Interviewer: What is the target?

Designer: An AraC/XylS-type helix-turn-helix protein from Bacillota. The binder is a nanobody, numbered sequentially along its chain.

Interviewer: The target sequence is: MSSMDEVIMAINFIEANLTKKMDLDMISGAVHYSKYHLHRVFSDTVGLTIHDYIQRRQLTESAKLLVFSCKPIVQIAFLSGYQSQQAFTNAFTAMYRMPPNMYRENERFSPSE

The starting nanobody is: QVQLVESGGGLVQAGGSLRLSCAASGSISEINIMGWYRQAPGKQREVVATSFGGNYIKYADSVKGRFTISRDNDKNTVDLQMNNLKPEDTADYYCRALVRLGSGSIGFYWGQGTQVTVSS

Folding the sequences together gives this model.
């Protein structure tokens, strides 16, 4: 099995489990490779660490939920694999440069400006 | 399938600038990651810059402050603006993308490469 096949298997697993908290042990177990091997080959192939990939994917999906649903922020945090609203808010703000509640308000209105 | 086509390589004097462009075509539902890799003769291929979704960007330390990646999701293109070029930047430059196809399958694709030569 090539390194490309391993990375594709890991990505498919991540994409199927975006609503859950994931870590390297969970993914390496699902694809049956050592976590150190998987971490190295993923970074070399994708150009991001597995952690970076997961975080960005979950936050991207959360931004969609903020705009297209009425779910409370705390619920969106848990649906994005975070263990607390504060952890979610910190990560979201770092990525989108504004807190989730402000993002929701700004993106729900058609900006007149 | 998906094809990545690079353009913009060439010969430039040290301190000069080049802009590389890469366009993705084919049966594409979504492009999650686009980026640039390079390989100098006799060296391992290395990541130069990666764009995820257009709002997260990562650069190799050796190019930070000199190179800028930009992405156009409507055209499925990624550009690399290379300023203050050095002879050490001489390499074949490759576009790479993680793509979700129209069929729903996920794949990685490489361009054929474009050569950049920086003369002293």
């Amino acid at each position: 099995m090539s390194s490309m096949d391993e990375v594709i298997m890991a990505i498919n697993f991540i994409e199927a489990n975006l609503t859950k908290k994931m870590d390297l042990d969970m993914i390496s177990g699902a694809v049956h490779y050592s976590k150190y091997h998987l971490h190295r080959v993923f970074s070399d192939t994708v150009g991001l660490t597995i952690h970076d990939y997961i975080q960005r994917r979950q936050l991207t999906e959360s931004a969609k939920l903020l705009v297209f649903s009425c779910k409370p922020i705390v619920q969106i945090a848990f649906l994005s694999g975070y263990q607390s609203q504060q952890a979610f808010t910190n990560a979201f703000t770092a990525m989108y440069r504004m807190p989730p509640n402000m993002y929701r308000e700004n993106e729900r209105f058609s900006p007149s400006e | 399938q998906v094809q990545l086509v690079e353009s913009g390589g060439g010969l430039v004097q040290a301190g000069g600038s080049l802009r590389l462009s890469c366009a993705a075509s084919g049966s594409i539902s979504e492009i999650n990651i686009m980026g640039w890799y390079r390989q100098a003769p006799g060296k391992q291929r290395e990541v130069v810059a990666t764009s995820f979704g257009g709002n997260y960007i990562k650069y190799a330390d050796s190019v930070k402050g000199r190179f800028t990646i930009s992405r156009d999701n409507d055209k499925n293109t990624v550009d690399l603006q290379m300023n203050n070029l050095k002879p050490e930047d001489t390499a074949d430059y490759y576009c790479r993308a993680l793509v979700r196809l129209g069929s729903g399958s996920i794949g990685f694709y490489w361009g054929q490469g474009t050569q950049v030569t920086v003369s002293s």

Where is the site?

Designer: On target helices spanning Met4 to Glu15, Ser43 to Val46 and Asp52 to Lys64, plus loop residues Gly47 and Leu48. All structures and outcomes here are computed, not measured. Edited residues are the binder's, and those they contact are the target's.

Interviewer: The starting nanobody has no reliable pose, so its contacts are unknown. Does I106M, in CDR3, reduce its hold?

Designer: No, the predicted hold is about the same, so the start remains the running best. Met106 rests against Ile11 and Glu15, perhaps too similar to isoleucine to matter.

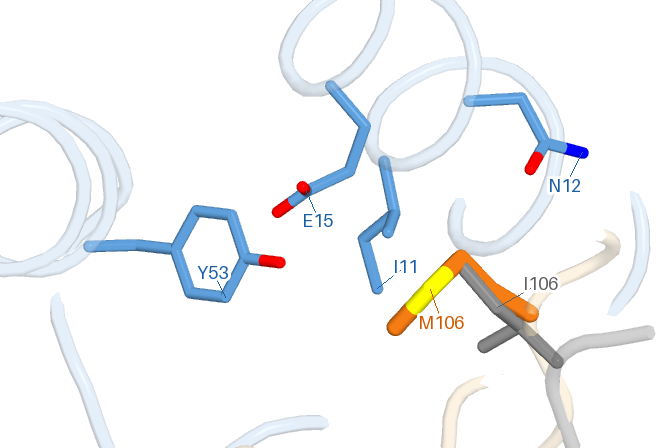
I106M near target Ile11, Asn12, Glu15 and Tyr53, with the old side chain gray, the new orange and target residues blue. Dashes in these pictures mark polar contacts in a single prediction; the text follows the consensus of the predictions, so the two can differ.

Interviewer: Does G107N, next door, strengthen, weaken or preserve binding?

Designer: Strengthens it, by this estimate, so it stays. Asn107 only grazes Ile8; replacing flexible glycine may steady the loop.

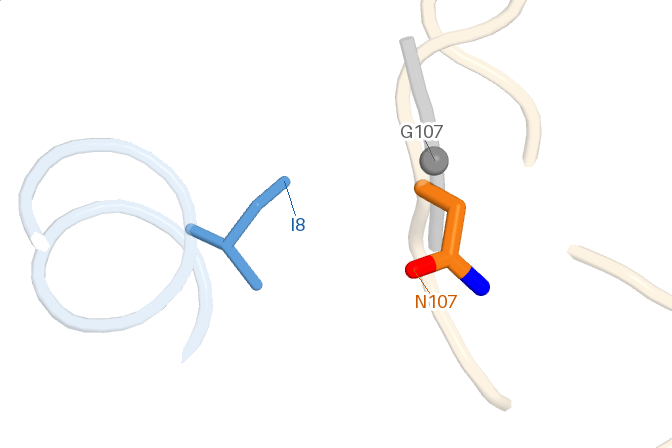
G107N near target Ile8.

Interviewer: In CDR1, Asn32 brushes Glu15, Tyr53 and Arg57. In CDR3, Arg100 forms a salt bridge with Glu15 near positively charged Arg57, and Ile106 contacts Ile11 and Glu15. Would N32W+R100S+I106H give a better binder?

Designer: No, a roughly equivalent one is predicted, so nothing is kept. Trp32 leans on Arg57, Ser100 loses contact and His106 retains isoleucine's partners. Binder Lys58 gains a salt bridge with target Asp52, so gains and losses may cancel.

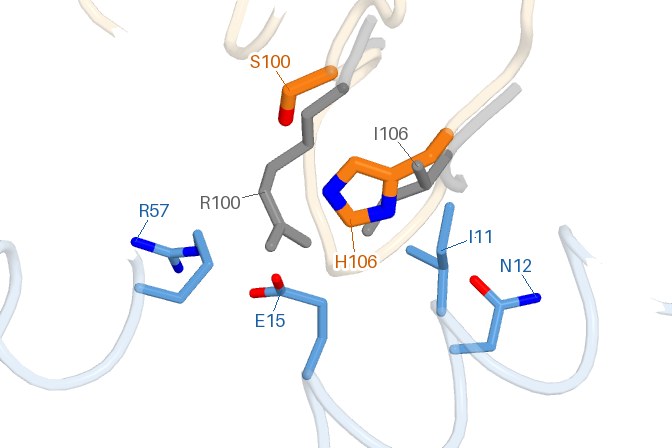
I106H+R100S near target Ile11, Asn12, Glu15 and Arg57.

Interviewer: Tyr56, in CDR2, lies against Leu48 and Arg56 and hydrogen-bonds to Asp52. Ile106 contacts Ile11 and Glu15, and Phe108 covers Met4, Thr45 and Val46. How does Y56F+I106F+F108D compare with the running best?

Designer: It is predicted to bind more weakly, without a dependable pose, and is dropped. Putting a charge on a greasy patch and removing a hydrogen-bonding hydroxyl are both plausible causes.

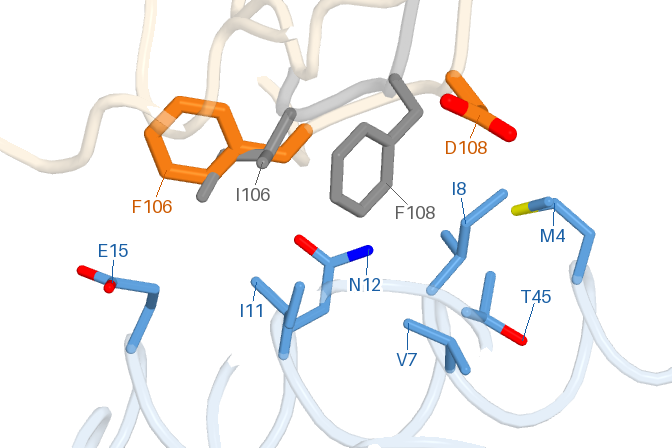
I106F+F108D near target Met4, Ile8, Ile11, Glu15 and Thr45.

Interviewer: Asn32 lightly touches Glu15, Tyr53 and Arg57. Does N32I alone loosen the hold?

Designer: No, the modelled hold becomes firmer, and the edit stays. Ile32 only skims Tyr53 and Arg57, but binder Thr50 and Arg96 now press on target Gly47 and Thr45, suggesting better overall seating.

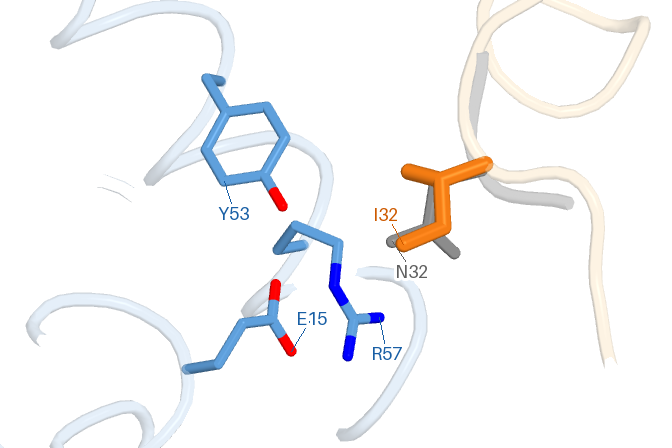
N32I near target Glu15, Tyr53 and Arg57.

Interviewer: Leu98, in CDR3, sits against Ile11 and Tyr53. What is your estimate for L98F?

Designer: It greatly weakens predicted binding and is discarded. Phe98 trades Tyr53 for Val46, while binder Phe108 loses Val46 and Thr50 loses Gly47. The larger ring probably displaces its neighbours.

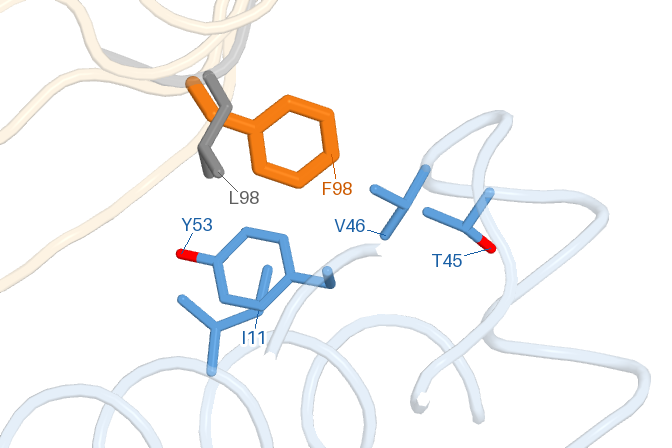
L98F near target Ile11, Thr45, Val46 and Tyr53.

Interviewer: Arg96, in CDR3, contacts Thr45 and hydrogen-bonds to the backbone of Asp44 and Thr45. Would R96M make a better binder?

Designer: No, a comparable one is expected, so arginine remains. Met96 hardly reaches Thr45, suggesting those hydrogen bonds bring little net benefit.

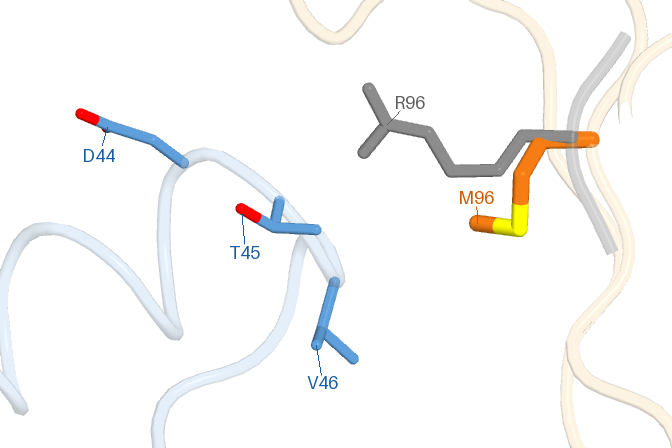
R96M near target Asp44, Thr45 and Val46.

Interviewer: Phe108 now covers Met4, Ile8, Ile11, Thr45 and Val46. How does the F108Y variant bind?

Designer: Far more weakly than the running best, in the prediction, so it is rejected. Tyr108 keeps all those partners except Ile11. Burying a hydroxyl in this largely nonpolar patch is probably costly.

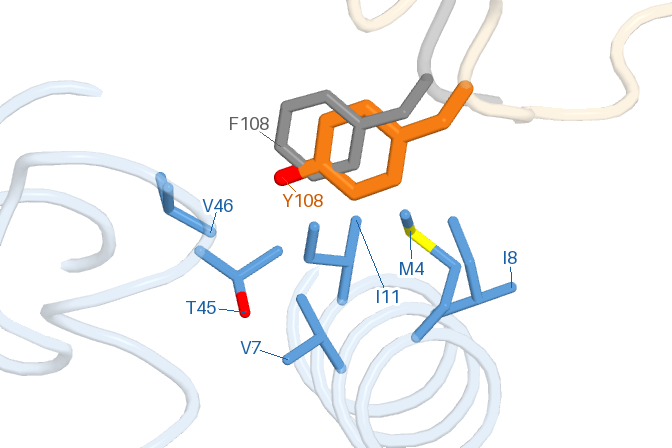
F108Y near target Met4, Ile8, Ile11, Thr45 and Val46.

Interviewer: Does L98A, shortening the leucine against Ile11 and Tyr53, reduce the hold?

Designer: Yes, the predicted hold falls sharply, so leucine stays. No reliable pose emerges; alanine presumably leaves a gap where leucine bridges two helices.

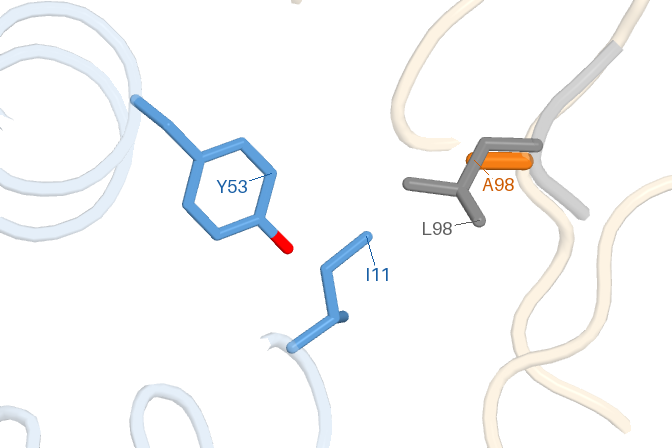
L98A near target Ile11 and Tyr53.

Interviewer: Phe52, in CDR2, spans Leu48, Tyr53, Arg56 and Arg57. Arg100 pairs with Glu15, and Asn107 grazes Ile8. What does F52L+R100Y+N107L do to binding?

Designer: Weakens it, by this estimate, so none is kept. Leu52 misses Arg57, Tyr100 gives up the salt bridge and Leu107 still only grazes Ile8. Packing elsewhere thins too, but no single edit can be blamed.

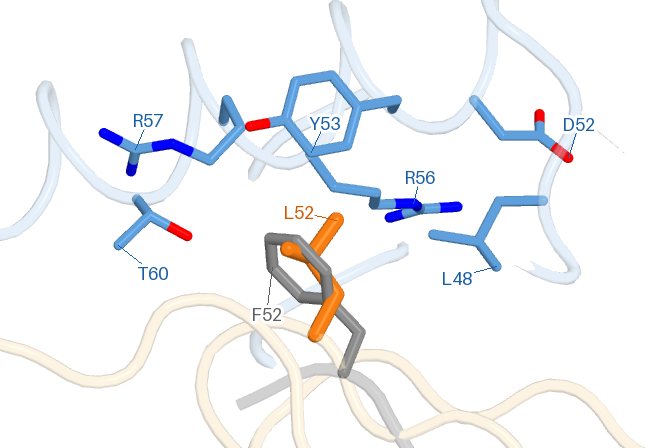
F52L near target Leu48, Tyr53, Arg56 and Arg57.

Interviewer: Ser105 has no lasting contact, Ile106 meets Ile11 and Glu15, and Phe108 covers the patch around Met4. Would S105T+I106F+F108L improve the binder?

Designer: Yes, a better binder is predicted, and all three carry forward. Thr105 brushes Asn12. Phe106 keeps both partners and adds a backbone hydrogen bond to Asn12, while Leu108 contacts Met4, Ile8 and Ile11. The loop may fit this helix better, even though binder Arg100 loses its salt bridge.

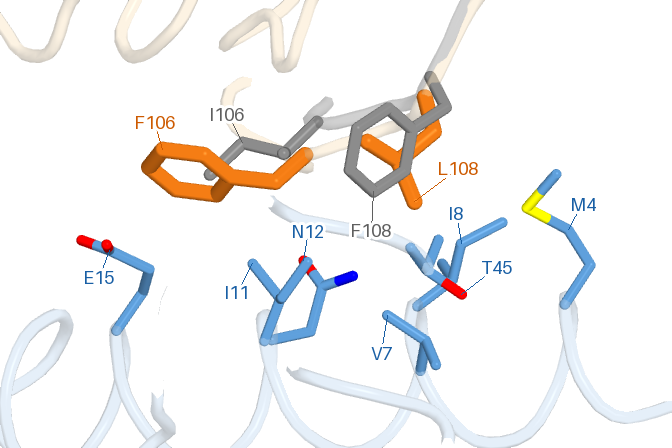
I106F+F108L near target Met4, Ile8, Ile11, Asn12 and Glu15.

Interviewer: In this altered loop, Leu98 still touches Ile11 and Tyr53. How does L98F compare now?

Designer: Modelled binding is far weaker, with no settled pose, so it is dropped again. Even with smaller leucine at 108, there seems to be no room for the ring.

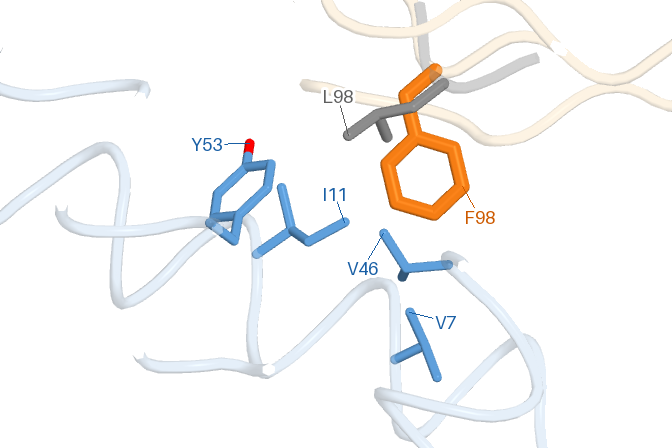
L98F near target Val7, Ile11, Val46 and Tyr53.

Interviewer: Binder Tyr56 lies against target Leu48 and Arg56. Does Y56R loosen the hold?

Designer: Yes, greatly, by the prediction, so tyrosine stays. The new arginine loses Leu48 and sits against the target's Arg56, where like charges probably repel.

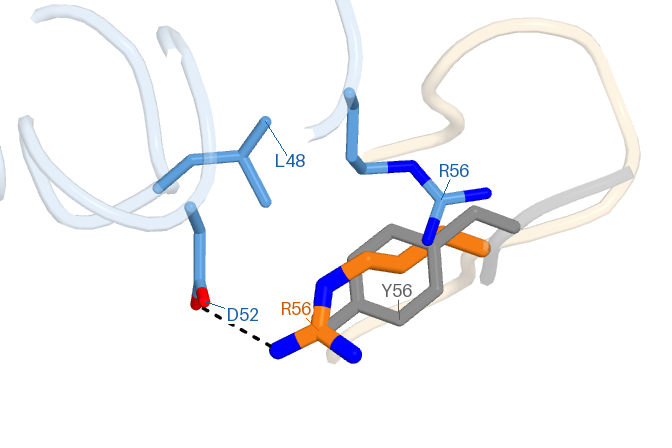
Y56R near target Leu48, Asp52 and Arg56.

Interviewer: Ile57, in CDR2, has no steady contact, and Arg100 now lies near positively charged Arg57 and Lys64. What is your estimate for I57F+R100K?

Designer: It strengthens predicted binding, and both stay. Neither new residue makes lasting contact. Lysine is still positive but no longer close to those target charges, which may ease repulsion; Phe57's share is unknown.

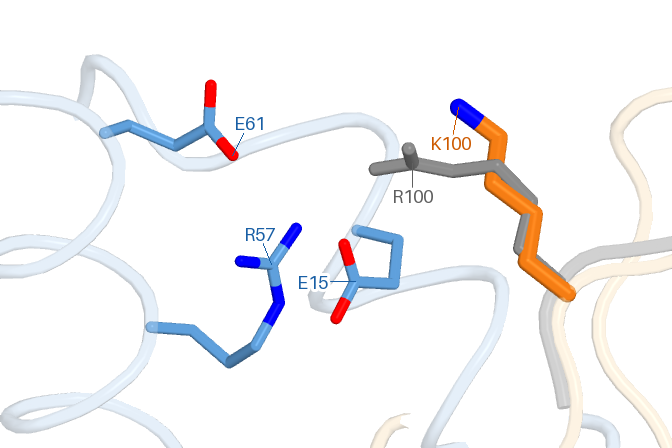
R100K near target Glu15, Arg57 and Glu61.

Interviewer: Gly54 and Asn55, in CDR2, make no steady contact, while Arg96 hydrogen-bonds to the Thr45 backbone. Would G54E+N55D+R96T give a better binder?

Designer: Yes, a better one is expected, and it becomes the running best. None of the three touches the target consistently, so contacts don't explain the gain. A more negative binder may suit the target's nearby arginines.

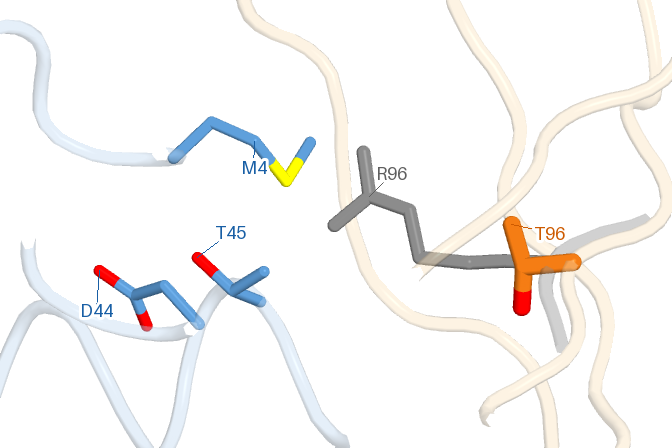
R96T near target Met4, Asp44 and Thr45.

Interviewer: Ile32 now rests on Arg57, Thr96 has no steady contact and Thr105 brushes Asn12. How does I32N+T96R+T105S, restoring their starting residues, compare?

Designer: It is predicted to bind far more weakly and is discarded. Asn32 only skims Glu15, Tyr53 and Arg57, Ser105 brushes Asn12, and Arg96 hydrogen-bonds to the Thr45 and Val46 backbone. Losing isoleucine fits the earlier N32I result, but the causes aren't separated.

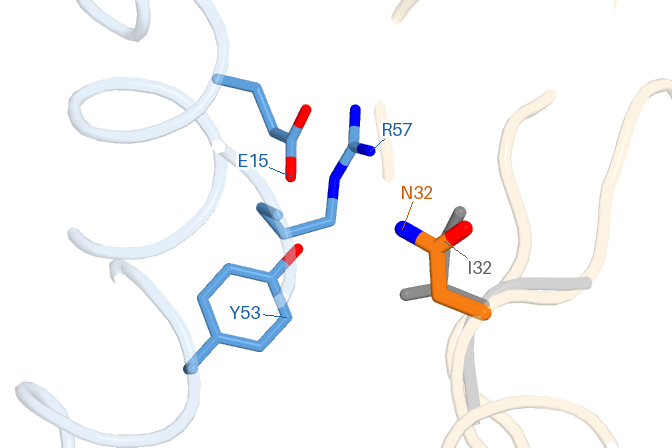
I32N near target Glu15, Tyr53 and Arg57.

Interviewer: Which design is best overall?

Designer: The one carrying N32I+G54E+N55D+I57F+R96T+R100K+S105T+I106F+G107N+F108L, with a confident pose and far better predicted binding than the start.

Its sequence is: QVQLVESGGGLVQAGGSLRLSCAASGSISEIIIMGWYRQAPGKQREVVATSFGEDYFKYADSVKGRFTISRDNDKNTVDLQMNNLKPEDTADYYCTALVKLGSGTFNLYWGQGTQVTVSS

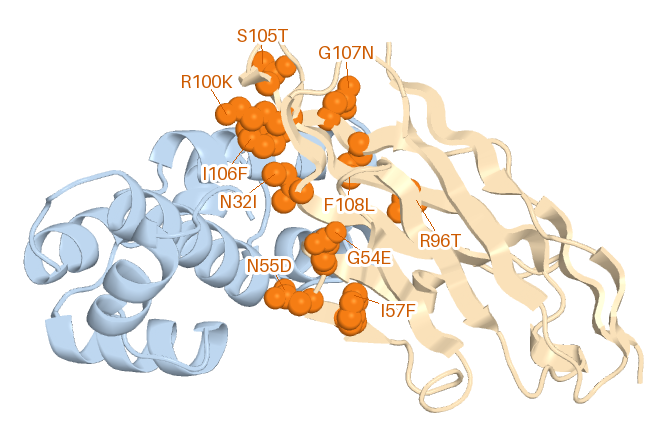
The final complex, with the target pale blue, the binder pale orange and side chains that differ from the start as orange spheres.

Interviewer: What does this target want from a binder?

Designer: The predictions favor nonpolar side chains of the right size. In CDR3, Leu98 bridges target Ile11 and Tyr53, Leu108 covers Met4, Ile8 and Ile11, and Phe106, a more tolerant position, contacts Ile11 and Glu15.

Around target Leu48, Arg56 and Arg57, they favor the binder's aromatic Phe52 and Tyr56, with Ile32 against Arg57. Binder Ile33, Thr50 and Lys58 also meet Leu48. From the framework, Tyr37 hydrogen-bonds to the target's Thr45 and Val46 backbone, Val47 contacts Asp44 and Gly47, and Trp110 contacts Met4.

They disfavor enlarging or shrinking the binder's Leu98, polar groups at 108, and positive charge facing the target's arginines, especially at binder position 56. The binder's Arg96 hydrogen bonds and Arg100 salt bridge appear dispensable.